Antibody Fv design against a Caudoviricetes virion structural protein

The starting design was an antibody Fv whose long CDR-H3 lay across the helices of its target, a virion structural protein from an unclassified Caudoviricetes phage. All structures and binding effects described here were computed, and none were measured. Numbering is sequential along each chain.

Target: MAITIPYTRLASFKNLDKNLRWGQAFHSHMELHKITNPEDKEWCDKLWNADDRTAADLLASVVDYNN

Starting design: VH: QVQLQESGPGLVKPSETLSLTCTVSGGSINSKKEAWGWIRQPPGKGLEWIGSIYYNRQTNYNPSLKSRVTISVDTSKNQFSLKMNSMTAADTAVYYCARIKLMFFIGINLRLLGYLDYWGQGTLVTVSS VL: QSALTQPPSVSGAPGQRVAISCTGSSALIGDDAGAHWYQQLPRTAPKLLIYGNSKRPSGVPDRFSGSQSGTSASLVITGLQPEDEADYFCQSLDINTNLPVFGTGTKVTVL

In silico complex, binder last:
């Protein structure tokens, strides 16, 4: 898996859409639907389908803490 | 269960370099869910974070110490290390290594938890002629 | 400059309740999960006591509890025991920099 999410993008993001789970809102914000690489797409699909607890766990493996 | 143990010299001469190693057992230093940190405590005083190293070998250092600190990892020995240049008497302290748990919490906002769930026993480093 | 301020000391008799405050900026204390607490018994390493404002690791008695309101977090010890005499530190991670920040420390004395 090569997807990497800058910490600053996570820290500045707020879910303002009450109709979306956090993972869906962030997926849309980052336009993850445009990811076509199979390994990265699997992670993106998992994020879309995740509840908030699962979304938090998924983030732990992809964050770049220096950015 | 995870255990951390500091090793290195207890006495360092002024202007010389401190070199400490933390050996991790019962867990892998390569986990993406943890970072590894060094903390010090001068006698009778509070805790000061020195720096942390992440799974991708990125480092985050205390800005007041950054110019003289290097943290590194030896994967083959499951160890991480601290080097601190230009030691002075003010650097006399107990030095701790610790595991930093990297956990996100999603409420209204996303928050990174960075708490230290395992600590080494600590090693006293005295800077004296 | 980020700082977490605690009272220098608190005291109580055995069986009583003590509370320790930890106050900082909203970058340090300002949401549901930001404050962590450590107990340091004399001449020992710190030990994790509370994380995420209120969660207890396995093995920590439920007489230790934590909470957060505004830019202040609190550690409460009920049923105070002689072995609770120690230094207590709060800690958070600055939301903007990922820098760990420790509180100034509080000595708990059991009378």
């Amino acid at each position: 898996m090569a997807i990497t999410i800058p910490y600053t993008r996570l820290a500045s993001f707020k879910n303002l859409d009450k109709n979306l789970r956090w993972g869906q809102a962030f997926h849309s914000h980052m336009e993850l639907h445009k990811i076509t690489n199979p390994e990265d797409k699997e992670w993106c699909d998992k994020l879309w389908n995740a509840d908030d607890r699962t979304a938090a766990d998924l983030l732990a493996s992809v964050v770049d803490y220096n950015n | 269960q995870v255990q951390l143990q500091e090793s290195g010299p207890g006495l360092v001469k002024p202007s010389e370099t401190l070199s400490l190693t933390c050996t991790v057992s019962g867990g892998s230093i390569n986990s993406k869910k943890e970072a590894w940190g060094w903390i010090r405590q001068p006698p009778g005083k509070g805790l000061e974070w020195i720096g942390s190293i992440y799974y991708n070998r990125q480092t985050n250092y205390n800005p007041s110490l950054k110019s003289r600190v290097t943290i590194s990892v030896d994967t083959s020995k499951n160890q991480f290390s601290l080097k601190m240049n230009s030691m002075t008497a003010a650097d006399t302290a107990v030095y701790y290594c610790a595991r930093i748990k990297l956990m996100f919490f999603i409420g209204i906002n996303l928050r990174l938890l960075g708490y230290l769930d395992y600590w080494g026993q600590g090693t006293l480093v005295t800077v004296s002629s | 400059q980020s700082a977490l301020t605690q009272p220098p000391s608190v005291s109580g008799a055995p069986g009583q309740r003590v509370a320790i405050s930890c106050t900082g900026s909203s970058a340090l204390i300002g949401d549901d999960a930001g404050a962590h607490w450590y107990q340091q018994l004399p001449r020992t390493a710190p030990k994790l006591l509370i994380y995420g404002n209120s969660k207890r690791p396995s093995g920590v008695p439920d007489r230790f509890s934590g909470s957060q309101s505004g830019t202040s977090a609190s550690l409460v010890i009920t049923g105070l025991q002689p072995e609770d005499e120690a230094d207590y530190f709060c800690q958070s991670l600055d939301i903007n920099t990922n820098l760990p920040v420790f509180g100034t420390g509080t000595k708990v004395t059991v009378l």

VH F104, I106, L110 and L112 covered a largely nonpolar target surface that included Y7, L10, W22, A56 and L59. VH Y54 and L102 lay against target Y65, while VH Y55 and Q58 hydrogen-bonded to the V63 backbone and D64 in the same tail. VL I95 and N98 bonded to target Y7. This design was the current lead at the outset.

The first step, VH Y54E/L102F/L112D, gave a variant predicted to bind far less tightly than the current lead. No reliable pose emerged. All three original residues had touched target Y65, so placing two carboxylates by that aromatic ring was plausibly costly.

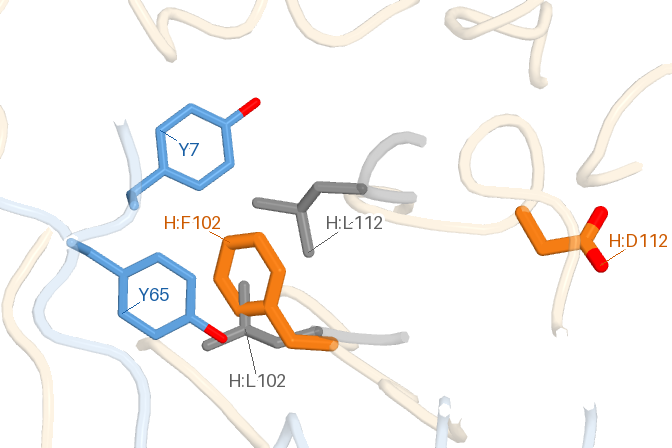
VH L102F and L112D on the earlier pose near target Y7 and Y65, with old side chains gray, new ones orange and target residues blue. Here and below, any dashes link polar atoms that lie close in one sampled model; the discussion ignores those that don't recur across predictions.

With VH T59D/I106F/L112I, the binder was expected to bind far less avidly. Its placement was again uncertain. VH I106 had fitted against target W22, D52, A55 and A56, where a rigid ring may have been too bulky.

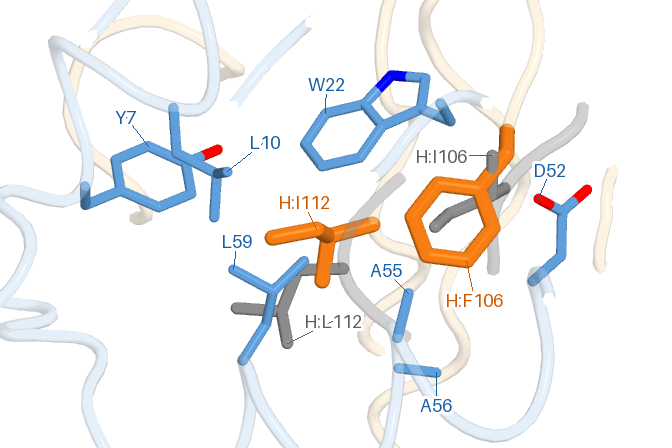
VH I106F and L112I with target Y7, W22, D52 and A56.

Against the current lead, VH N60V/I108G with VL D32M was predicted to make a far better binder. None of these positions had held a steady contact. In a shifted pose, VH V60 met target Y65, VH G108 grazed W22 and VL M32 lay against K14. Replacing polar groups with nonpolar ones probably extended the packing at the edges. This became the current lead.

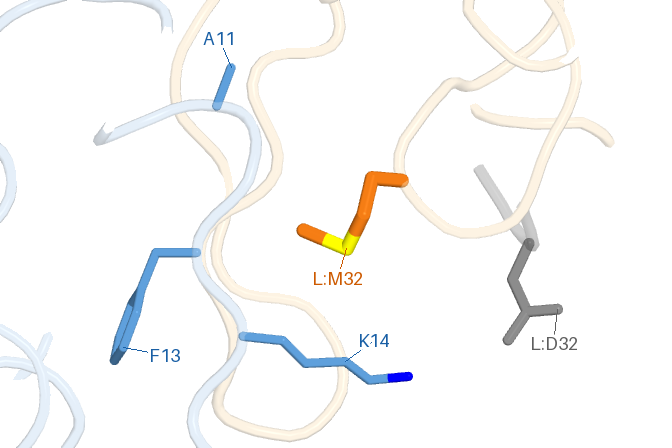
VL D32M near target A11, F13 and K14.

The VH K32R/N56L/L102F variant was predicted to bind less tightly. VH N56 had hydrogen-bonded to the target V63 backbone, which leucine's side chain cannot do, and L56 lost steady contact. VH R32 kept target D57 but lost A60, while VH F102 stayed on Y65.

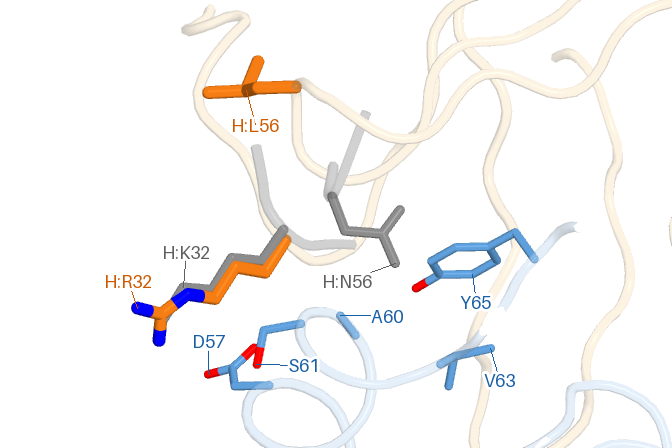
VH K32R and N56L with target D57, A60, S61, V63 and Y65.

With VH L112M and VL M32F/L93N, the binder was expected to bind less avidly. The pose shifted, and VH residue 112 exchanged target Y7, L10 and A11 for Y65. VL F32 lost target K14, perhaps because a ring follows a lysine chain less readily than flexible methionine does.

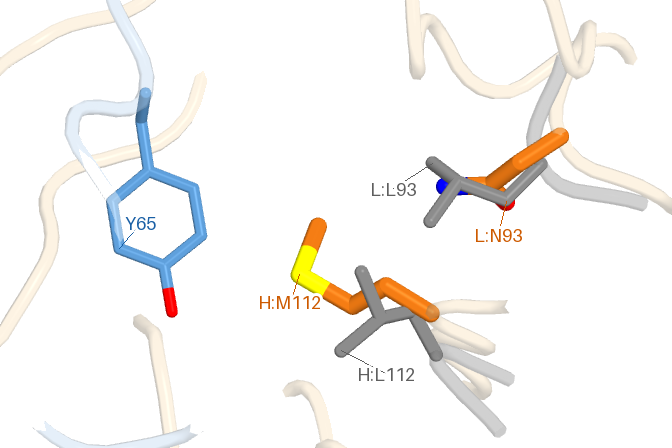
VH L112M and VL L93N with target Y65.

VH Y54T with VL L93P/N98S was predicted to leave a poorer binder. The Fv docked differently, with none of the new residues in steady contact. Losing both the VH Y54 ring on target Y65 and the VL N98 bond to its backbone may have loosened the tail.

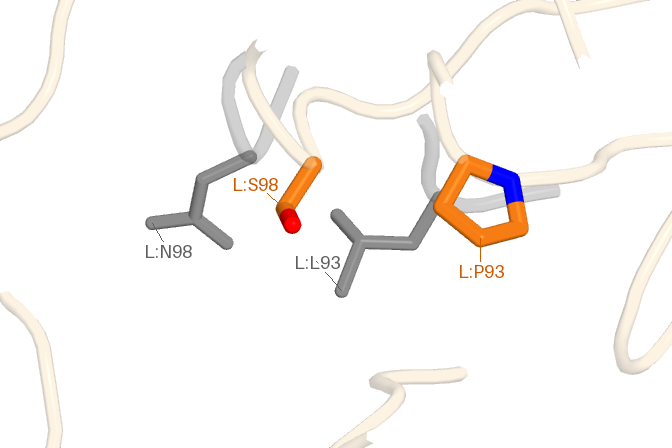
VL N98S and L93P, with no target residue close enough to draw.

The VH Y54F/G108R and VL L93I variant was computed to bind far less tightly. VH F54 stayed on target Y65, and VH R108 gained bonds to the D17 and L20 backbones. However, VH N56 lost its hold on target S61 and V63, so the new bonds may have come at the expense of the fit elsewhere.

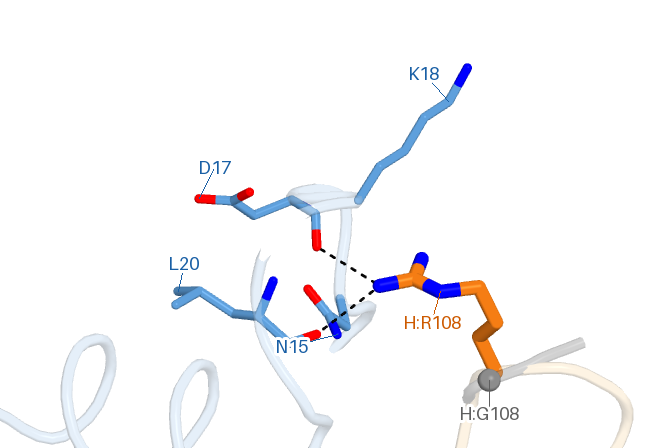
VH G108R with target N15, D17, K18 and L20.

With VH K32N/F105H and VL L93Q, the binder was expected to bind far less avidly. In a different pose, VH N32 no longer reached target D57 or A60. VH F105 had covered target W22 and D52, whereas the more polar histidine only brushed A56.

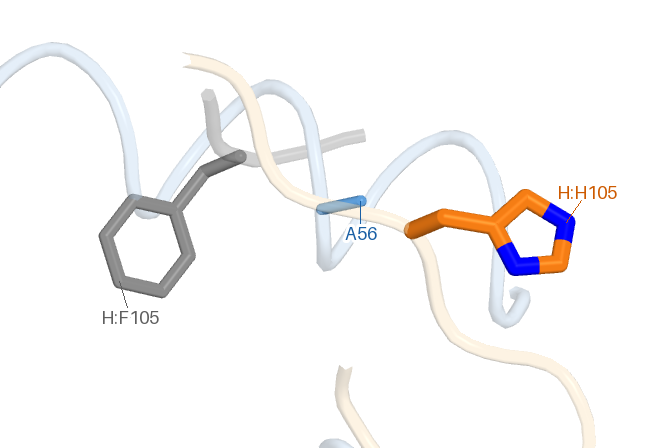
VH F105H with target A56.

VH K33R/V60F with VL L93A was predicted to leave a far poorer binder. No dependable pose was found. Only VH V60 had been in firm contact, with target Y65, so crowding by phenylalanine was one possible cause.

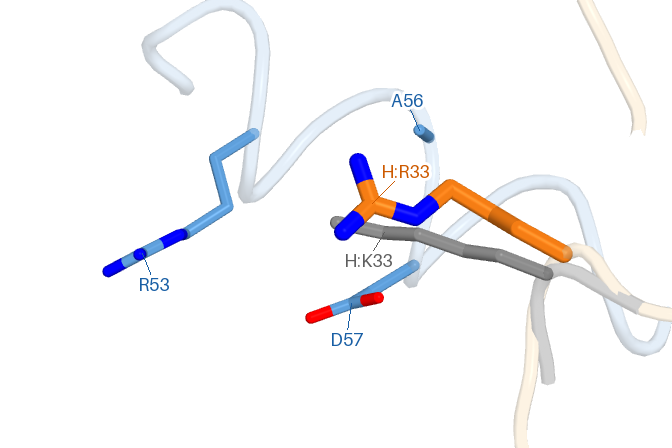
VH K33R on the earlier pose near target R53, A56 and D57.

The VH Y55L/G108R/L110I variant was predicted to bind far less tightly. VH I110 preserved the packing on target L10 and W22, but the pose shifted, VH L55 lost A60 and VH R108 found no steady partner. As in the earlier G108R variant, VH N56 let go of target S61 and V63.

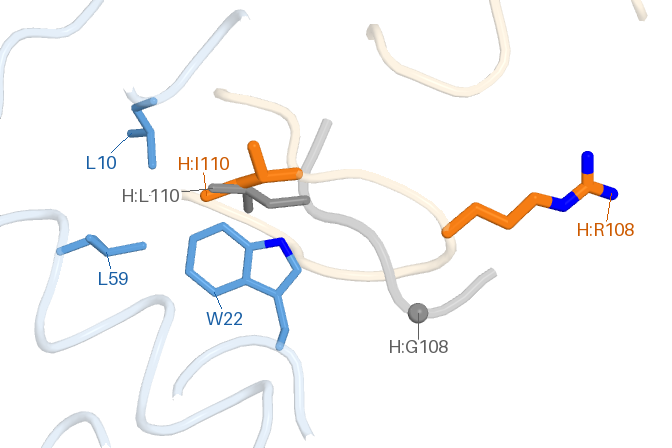
VH L110I and G108R with target L10, W22 and L59.

With VH Y54G/N56K and VL N96W, the binder was expected to bind far less avidly. Glycine left no side chain to cover target Y65, and VH K56 bonded to the S61 backbone instead of V63. The new contact between VL W96 and target S12 apparently did not compensate.

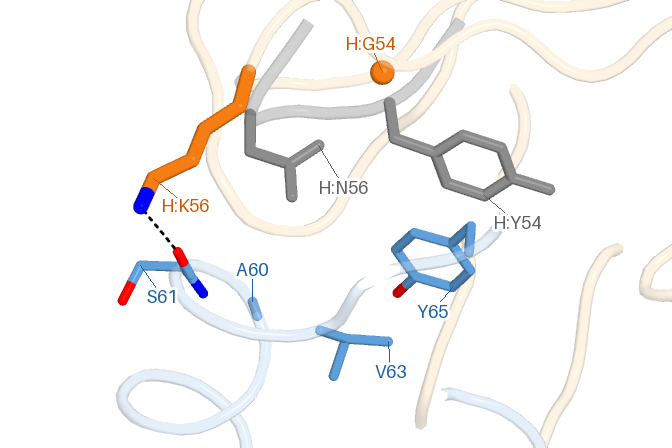
VH N56K and Y54G with target A60, S61, V63 and Y65.

VH L112I/G114M with VL L93N was predicted to make a better binder. VH I112 retained target Y7, L10 and A11, and VL N93 still only grazed Y7. VH M114 reached both target Y7 and Y65 where glycine had offered nothing, plausibly filling a gap by the rings. This became the current lead, although both other substitutions had appeared in combinations predicted to be weaker.

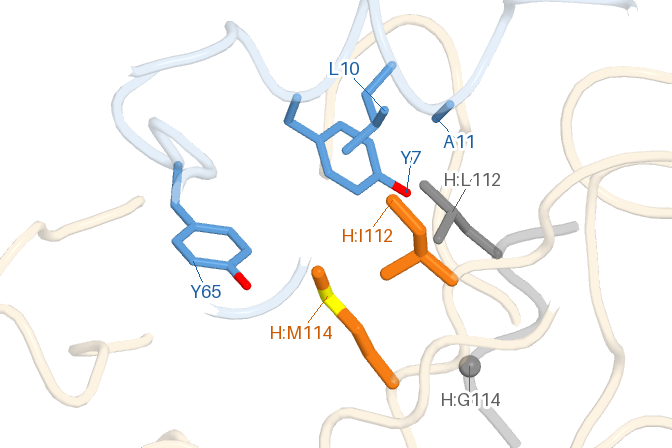
VH L112I and G114M with target Y7, L10, A11 and Y65.

The VH V60L/F104Y and VL M32Y variant was computed to bind far less tightly. VH Y104 bonded to target Y65 but lost L59, and VH L60 lost N67. VL Y32 bonded to target K14 but gave up S12 and F13. The added hydrogen bonds seemed a poor trade for close packing.

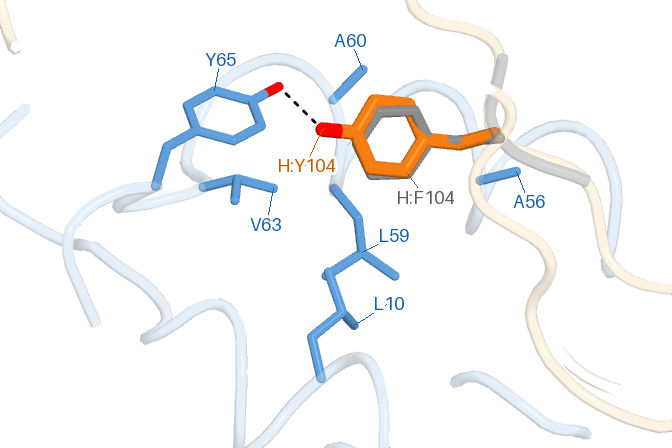
VH F104Y with target L10, A56, L59, A60, V63 and Y65.

With VH Y55V/L110A and VL I95N, the binder was expected to bind far less avidly. The pose could not be trusted. Alanine was probably too short to replace VH L110 on target L10, W22 and L59. The changes also removed the VH Y55 hydroxyl that bonded to target A60 and made VL residue 95, beside target A11, polar.

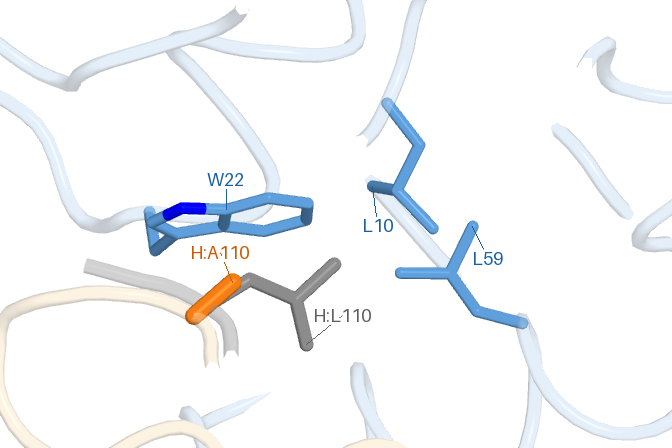
VH L110A with target L10, W22 and L59.

VH K33L/F105I/G107D was predicted to make a better binder. VH L33 only skimmed target A60, and VH I105 and D107 made no steady contact. Elsewhere, VH L102 gained packing on target Y65 and VH Y55 lost its bond to A60. The contacts did not clearly explain the improvement. This became the current lead.

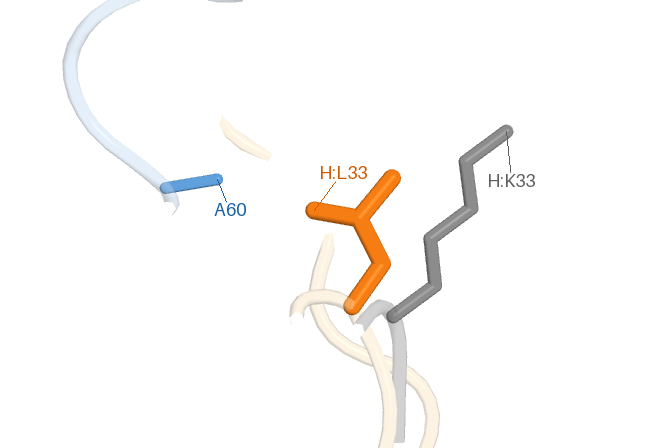
VH K33L with target A60.

The VH L33A/I106Y/M114I variant was predicted to bind far less tightly. VH Y106 kept only target D52, losing W22, A55 and A56, while nearby VH F104 lost A56 and L59. This again suggested that a ring fitted poorly at 106. VH I114 also kept target Y7 but no longer reached Y65.

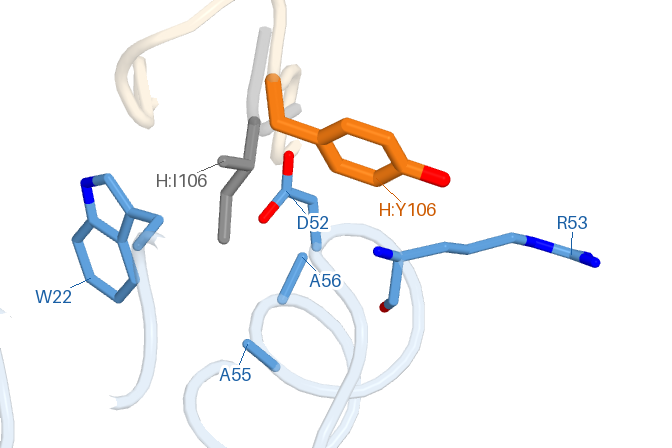
VH I106Y with target W22, D52, R53, A55 and A56.

With VH K32D/Y54H and VL N98S, the binder was expected to bind less avidly. VH H54 and VL S98 preserved their predecessors' contacts with target Y65 and Y7. VH D32 lost target S61, perhaps being too short, and VH V60 lost N67.

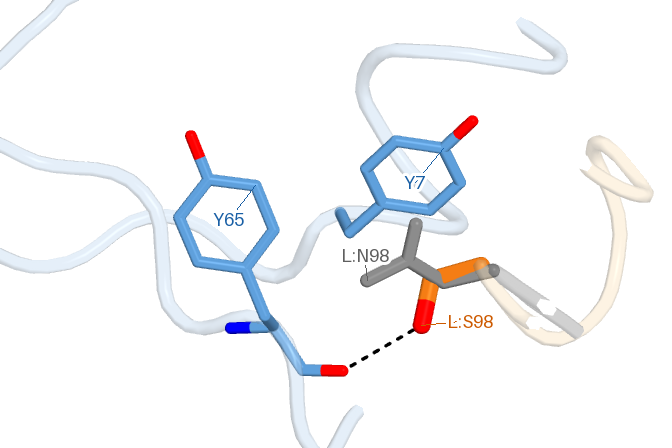
VL N98S with target Y7 and Y65.

The best design overall carried VH K33L/N60V/F105I/G107D/I108G/L112I/G114M and VL D32M/L93N. It had a confidently modelled interface and was predicted to bind far better than the start.

Final design: VH: QVQLQESGPGLVKPSETLSLTCTVSGGSINSKLEAWGWIRQPPGKGLEWIGSIYYNRQTVYNPSLKSRVTISVDTSKNQFSLKMNSMTAADTAVYYCARIKLMFIIDGNLRILMYLDYWGQGTLVTVSS VL: QSALTQPPSVSGAPGQRVAISCTGSSALIGDMAGAHWYQQLPRTAPKLLIYGNSKRPSGVPDRFSGSQSGTSASLVITGLQPEDEADYFCQSNDINTNLPVFGTGTKVTVL

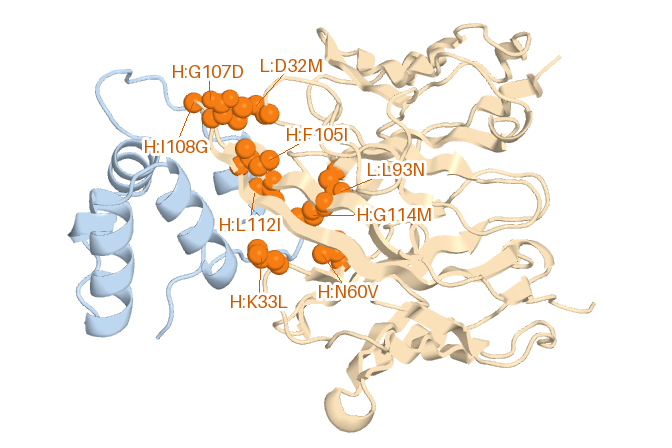
The whole final complex, with the target pale blue, the binder pale orange and side chains that differ from the start as orange spheres.

No substitution was tested alone, so preferences at single positions remain inferences. The predictions favored a nonpolar CDR-H3 core: phenylalanine at VH 104 over target A56, L59, A60 and V63, and branched aliphatic residues at VH 106 and 110 against W22. They also favored enclosing target Y7 and Y65 with VH Y54, V60, L102, I112 and M114, and laying a flexible methionine at VL 32 along target K14. Around this core, VH Y55 and Q58 and VL N98 supplied hydrogen-bonding side chains for the target stretch from S61 to Y65.

The predictions disfavored combinations that put acids beside target Y65, rings at VH 106 or VL 32, larger residues than valine at VH 60, or arginine at VH 108. The same held for those that replaced VH K32, Y54 or Y55, or shortened VH L110. New hydrogen bonds were not favored when existing packing was lost along the way.